A tryptophan on a short helix of the MmcQ-like protein from Pedobacter is the landmark of the site considered here. Beside it lies a set of β-strands bearing both hydrophobic side chains and lysines, and the binder is a helical miniprotein of 75 residues. All structures, and all verdicts on whether a change helps, harms or spares binding, come from computation rather than experiment.

Target sequence: MTPDSFRELALSFENVVETPNVNKNSFKVDEKIFITIDNVNMKAVFRLTPKEQQKFSDLDPSAIYPAQAGWGKQGWTIFELNFIEAETIEEVLKLSYCSAAPDELAAKYK

Starting binder sequence: PEKLIKKLMELQEEIDDVDEYEETAVKELIKNGVSKKYARRIVEIMIVGYLNGGVTEEDLKNVRRVFEEFEKENQ

The two are predicted to dock like this:
Amino acid sequence: MTPDSFRELALSFENVVETPNVNKNSFKVDEKIFITIDNVNMKAVFRLTPKEQQKFSDLDPSAIYPAQAGWGKQGWTIFELNFIEAETIEEVLKLSYCSAAPDELAAKYK
Amino acid sequence: PEKLIKKLMELQEEIDDVDEYEETAVKELIKNGVSKKYARRIVEIMIVGYLNGGVTEEDLKNVRRVFEEFEKENQ
């Protein structure tokens, strides 16, 4: 999945905004960050629950692993995008969006 | 600005929820005279840094640049 394809997919969800960041891009819904992405290194950090984090990291621990420290323990998870199938990225993006979005918006994607 | 940056780092060690950290950090900057617009920009740089393995010196240069932009706009 290319950086442009990832960006288009993230923005396809209702009320998602991309926030300009000096270093890396962020995506928000309802004023909550649910993704950060480093397009140079092709790493994305997704807002997930700890249960979802465990599920996906078990698939490929070298490419899917927790962010550092307490924020990682709360479910924020690093994805090495170059080693992950587009279908998995699409699933994770939907889960991450739904964890941050208001219930009425999240319901549209469940 | 260096005092505020130090405070933002202390808050990260105390707060394990990103949304709570963002809310608390933005309020702290507003209390110290930073507009909501610039406070949110500064805090977002810190959050993205921490999520990506830590706040780098380049991240801190960018934070200081945002403080400078705020000061110039409010002169």

That tryptophan, target W71, is initially surrounded by binder Q12, V18, Y21, I47, Y50 and L51, and hydrogen-bonds to the backbone of binder I15. The binder's third helix lies across the strands. Each mutant is built on and compared with the running best, and replacements always refer to the binder.

Y21→E + D59→F, in helices 2 and 4, is predicted to be damaging. Glutamate still rests against target W71, but a carboxylate is probably a poorer neighbour for an indole than the tyrosine ring. Neither residue at position 59 holds a steady contact. The backbone of binder D16 gains a hydrogen bond to W71, yet the starting design remains the running best.

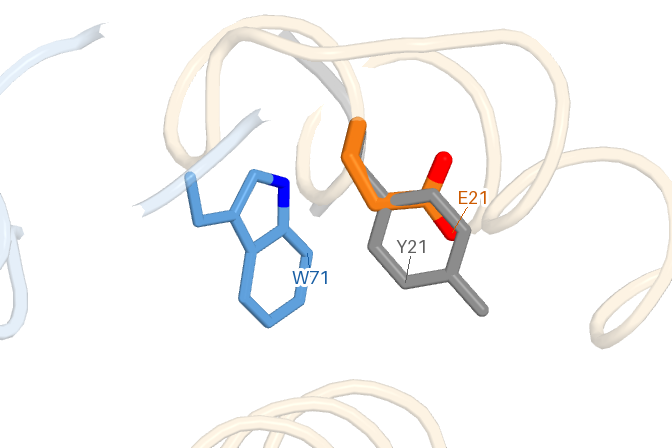
Y21→E beside target W71, with the old side chain gray, the new one orange and target residues blue, as in all close-ups. Here and below, any dashes link polar atoms that lie close in one sampled model; only those that persist from model to model count as bonds in the text.

With R40→K + E44→N, both in helix 3, predicted affinity is essentially unchanged. Lysine keeps the salt bridge to target E31 without the arginine's close approach to the like-charged target K28. Asparagine retains the hydrogen bond to target S26 but gives up the K28 salt bridge and the contacts with T19. Relief of repulsion may offset lost attraction, and the pair is not carried forward.

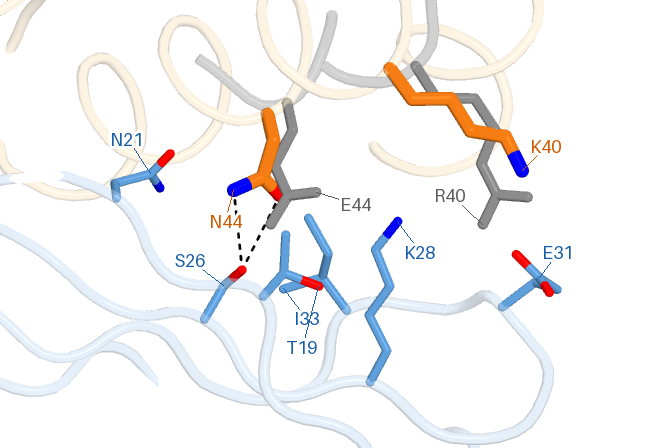
R40→K + E44→N with target T19, S26, K28 and E31.

Predicted affinity falls sharply for E44→K + I47→F, also in helix 3. No reliable bound arrangement emerges, so only the old contacts offer clues. Lysine would put a positive charge where glutamate pairs with target K28, and phenylalanine could crowd the space that isoleucine fills against target I33 and W71. Either or both may be responsible.

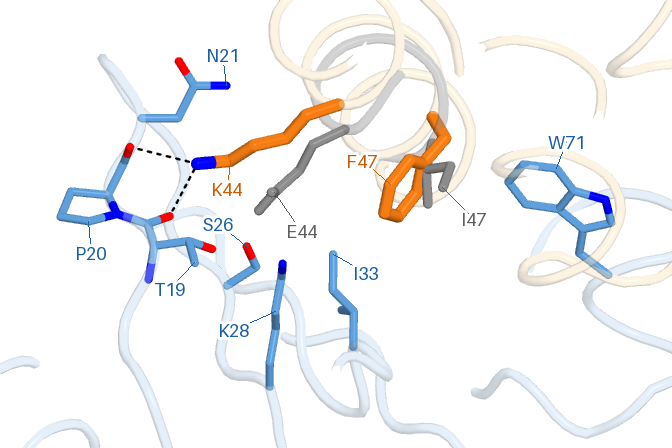
E44→K + I47→F with target T19, S26, K28, I33 and W71.

N62→E, in helix 4, is predicted to be advantageous. Asparagine only grazes target V22, whereas the longer glutamate packs against this loop residue, presumably through its methylene groups. Nearby, binder E44 exchanges its hydrogen bond to target S26 for one to N21 and packs on N21 instead of T19, while binder V48 also reaches N21. The benefit may lie partly in this resettling. The mutant becomes the running best.

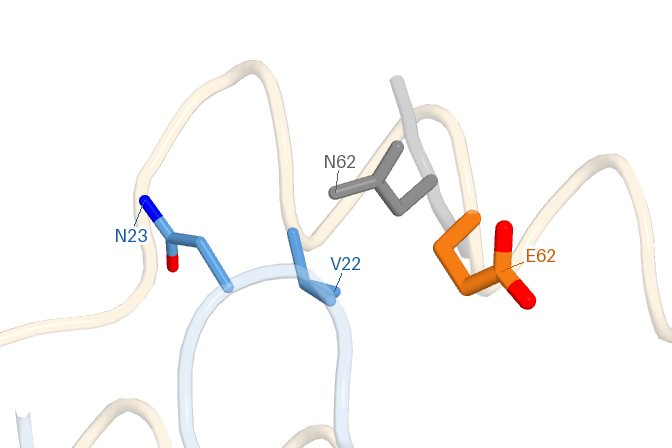
N62→E next to target V22 and N23.

In the same helix, E58→K + D59→N decreases predicted affinity. The packing of glutamate 58 on target V22 gives way to a glancing contact with V22 and N23, position 59 remains marginal, and binder E44 loses its hold on target N21. Removing two negative charges and adding a positive one may also be unfavourable near target K24.

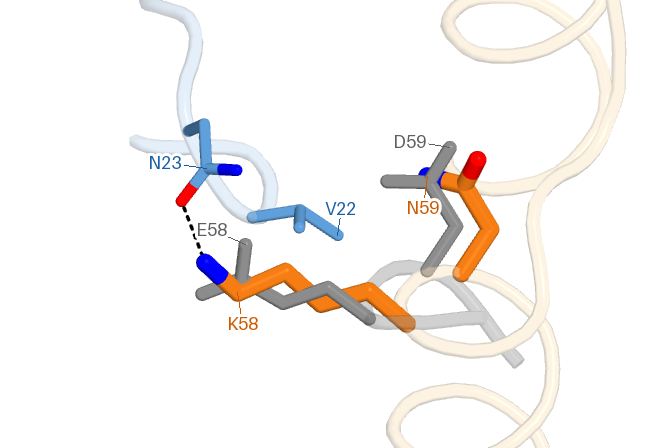
E58→K + D59→N near target V22 and N23.

Predicted affinity rises with E44→N + N52→Q in helix 3. Asparagine 52 packs on target K24 and hydrogen-bonds to T36; glutamine, one methylene longer, packs on T36 and bonds to the backbones of T36 and K43, with its own backbone also bonding to K43. Position 44 trades its contacts with target T19, N21, K28 and I33 for a hydrogen bond to S26. Binder E22 and D59 now form salt bridges with target K28 and K24 respectively, and binder L51 reaches T36. The longer amide is a plausible contributor, although it is not tested alone, and both replacements are carried forward.

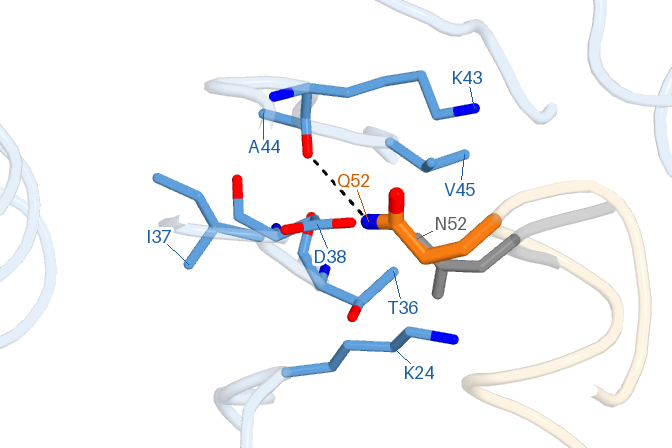
N52→Q among target K24, T36, K43 and V45.

The single replacement Q52→M is predicted to be damaging. Methionine touches more of the target, lying against K24, T36, I37, D38, K43 and V45, but the hydrogen bonds at this position disappear. Since the two side chains are similar in length, the comparison suggests that this recess favours an amide able to satisfy backbone polar groups over broader nonpolar contact.

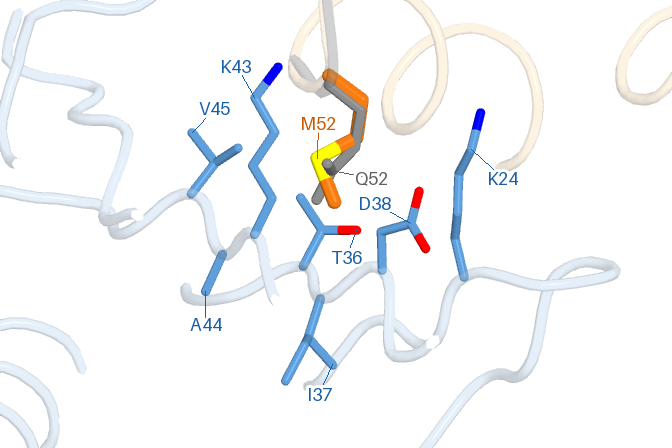
Q52→M with target K24, T36, I37, D38, K43 and V45.

A large drop in predicted affinity follows L51→F + D59→Y, in helices 3 and 4. Phenylalanine keeps the leucine's neighbours, target T36, V45, W71 and W76, and adds A67, but the adjacent binder Q52 loses its contacts with T36 and its backbone bond to K43. The ring may be too large to leave that network intact. Tyrosine merely packs on target K24, although binder E58 takes over the salt bridge.

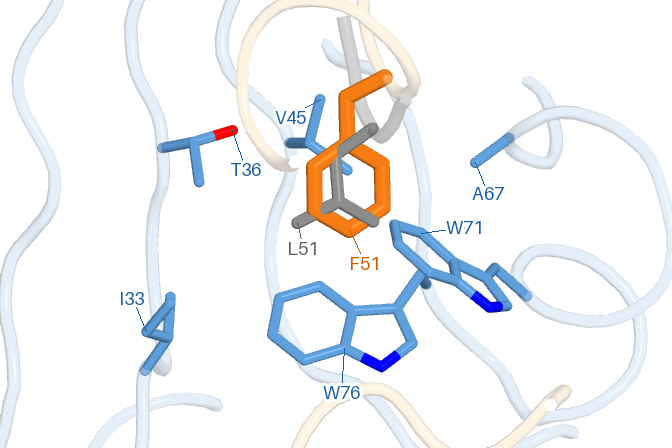
L51→F among target T36, V45, A67, W71 and W76.

E22→P + N44→S, in helices 2 and 3, is predicted to be severely damaging. Proline forfeits the salt bridge to target K28 and, lacking a backbone NH, may distort its helix. Serine hydrogen-bonds to K28 in place of S26. The backbone bond from binder I15 to target W71 also disappears, consistent with a wider disturbance, even though binder D17 gains a bond to target Q74.

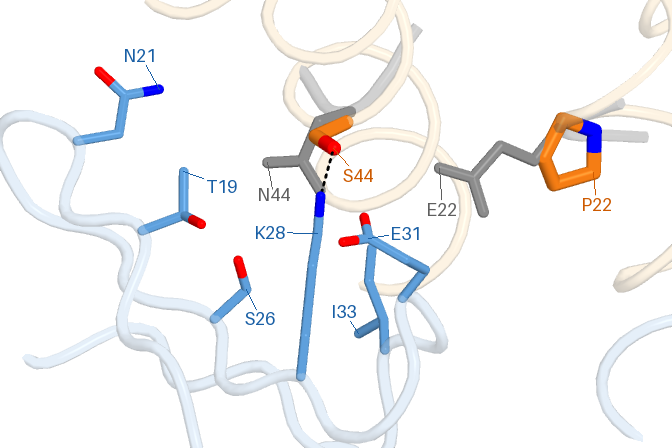
E22→P + N44→S near target S26 and K28.

For N44→D + Q52→W in helix 3, predicted affinity decreases. Aspartate forms a salt bridge with target K28, but binder E22 loses its own, and the bridge between binder D59 and target K24 also breaks. Tryptophan spreads over the recess from K24 to V45 and hydrogen-bonds to T36, without the glutamine's bonds to K43. The extra surface does not appear to repay the lost polar contacts.

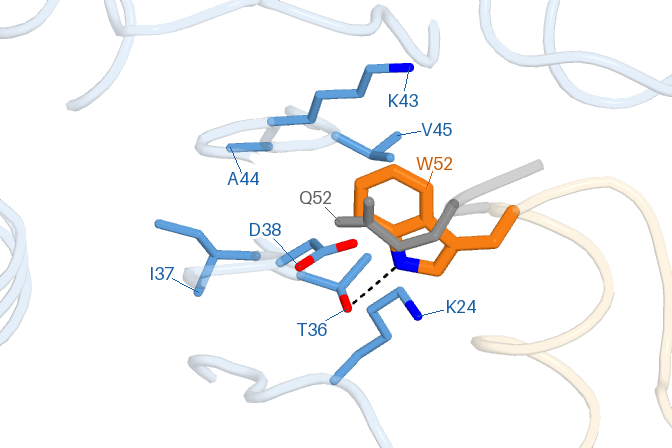
Q52→W with target K24, T36, D38, K43 and V45.

N44→W + I45→Q, at adjacent positions of helix 3, likewise lowers predicted affinity. The indole lies across target T19, S26, K28 and I33, and glutamine bonds to target N21, which isoleucine only brushes. However, the hydrogen bond to S26 goes, as does the packing of binder V48 on target T36. A bulky ring on this largely polar patch may keep the helix from seating closely.

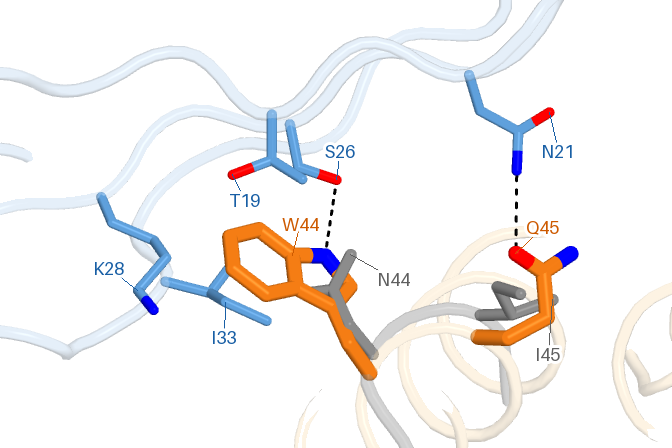
N44→W + I45→Q with target T19, N21, S26, K28 and I33.

Predicted affinity falls with E22→I + D59→L, in helices 2 and 4. The two carboxylates pair with target K28 and K24 respectively, and their hydrophobic substitutes find little in return: isoleucine scarcely reaches target I33, and leucine has no lasting partner. Binder N44 also loses its bond to target S26. Leaving both lysines without these counter-charges is a likely cost, though the two losses cannot be separated.

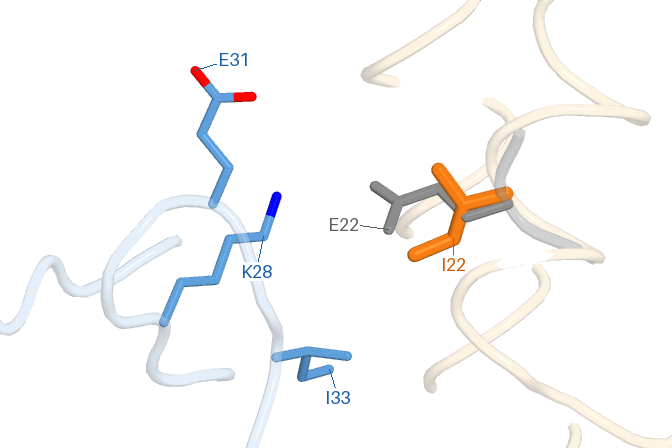
E22→I near target K28, E31 and I33.

D16→S + Q52→K, in the first loop and helix 3, causes a steep decline in predicted affinity. Serine preserves the packing on target G70. Lysine lies against target D38 and K24, losing the glutamine's hydrogen bonds and bringing its charge close to that of K24, a repulsion that plausibly contributes. Binder Q12 also parts from target W71, and binder L51 from T36.

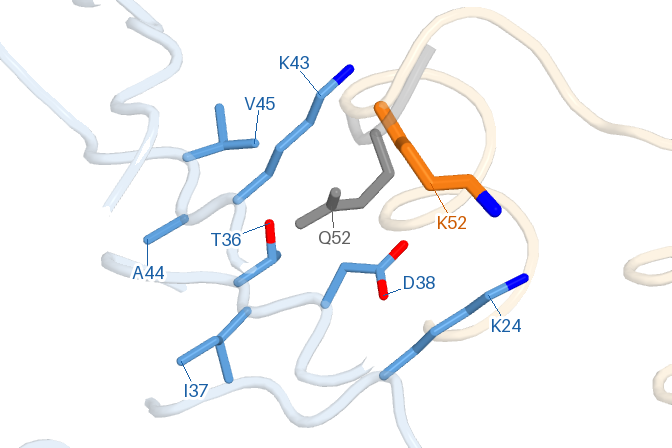
Q52→K with target K24, T36, D38 and K43.

The pair Q52→S + E62→Q, in helices 3 and 4, is predicted to be damaging. Serine is polar but apparently too short to reach target T36 and K43, and only skims K24. Glutamine 62 gains a hydrogen bond to target N21, where glutamate by now has just a faint contact with V22. Binder D16 and L51 lose their packing on target G70 and T36 respectively.

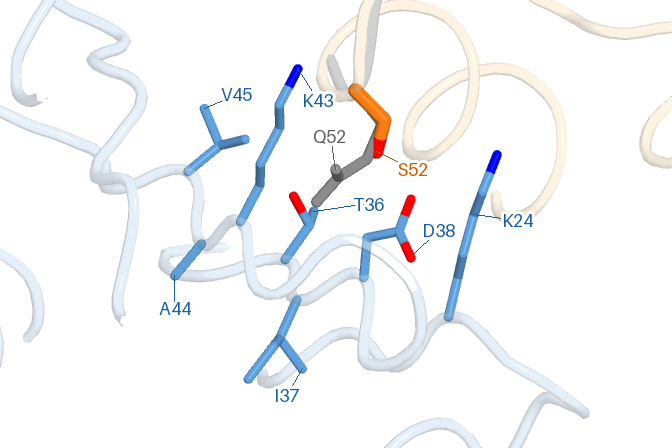
Q52→S with target K24, T36 and K43.

V48→T + E71→K, in helices 3 and 4, is predicted to be tolerated. Threonine has much the same shape as valine and stays against target T36, though it no longer packs on K24. Binder position 71 makes no persistent contact with either charge, which may explain why the reversal passes without evident cost. The running best is unchanged.

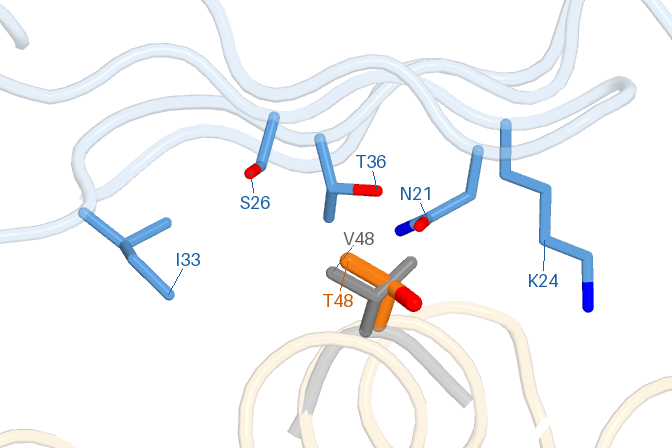
V48→T beside target K24 and T36.

With I15→M + D59→E, in the first loop and helix 4, predicted affinity increases. Methionine retains the hydrogen bond to target W71, as expected of a bond made through the backbone. Glutamate keeps the salt bridge to target K24 and also packs against it, probably owing to its extra methylene. Binder I45 and I47 settle onto target N21 and I33 respectively, while binder Q52 now bonds to the side chain of T36 instead of its backbone. Both replacements are kept, their separate shares unknown.

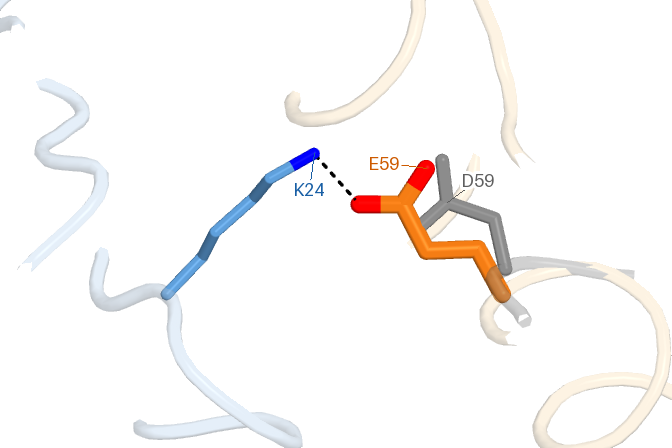
D59→E with target K24.

This mutant is the best design overall. It carries I15→M + E44→N + N52→Q + D59→E + N62→E, its predicted affinity is far above that of the starting design, and its interface is modelled with confidence.

Final binder sequence: PEKLIKKLMELQEEMDDVDEYEETAVKELIKNGVSKKYARRIVNIMIVGYLQGGVTEEELKEVRRVFEEFEKENQ

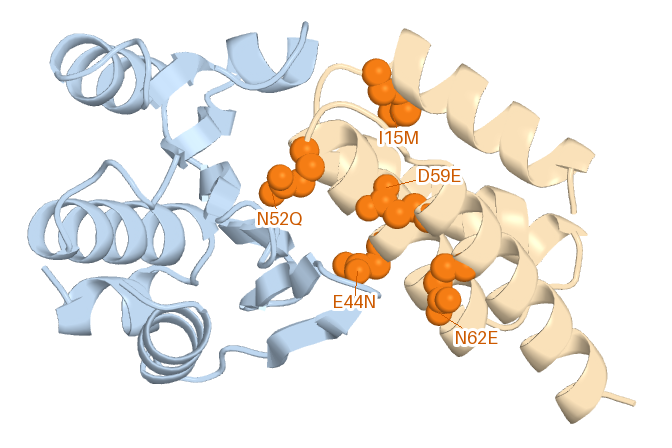
The final complex, with the target pale blue, the binder pale orange and the side chains that differ from the start as orange spheres.

The predictions favour a binder that encloses target W71 and meets the neighbouring strands with well-placed polar groups. Binder V18, Y21, I47, Y50 and L51 supply the hydrophobic surround, supported by Q12 and the backbone at position 15. Aliphatic side chains at 47 and 51 and tyrosine at 21 appear preferable, although their alternatives are tested only in pairs. Position 48 accepts a small branched residue, valine or threonine.

The clearest side-chain preference is for glutamine at binder position 52, which hydrogen-bonds to target T36 and K43; mutants with methionine, tryptophan, lysine or serine there all have lower predicted affinity. Asparagine serves at 44, facing target S26. Carboxylates at binder 19, 22 and 59 match target R47, K28 and K24, a basic residue at 40 matches target E31, and glutamates at 58 and 62 suit the region beside target V22. The predictions argue against new positive charge near the two lysines, proline in helix 2, and bulky or hydrophobic side chains that add contact at the expense of hydrogen bonds and salt bridges.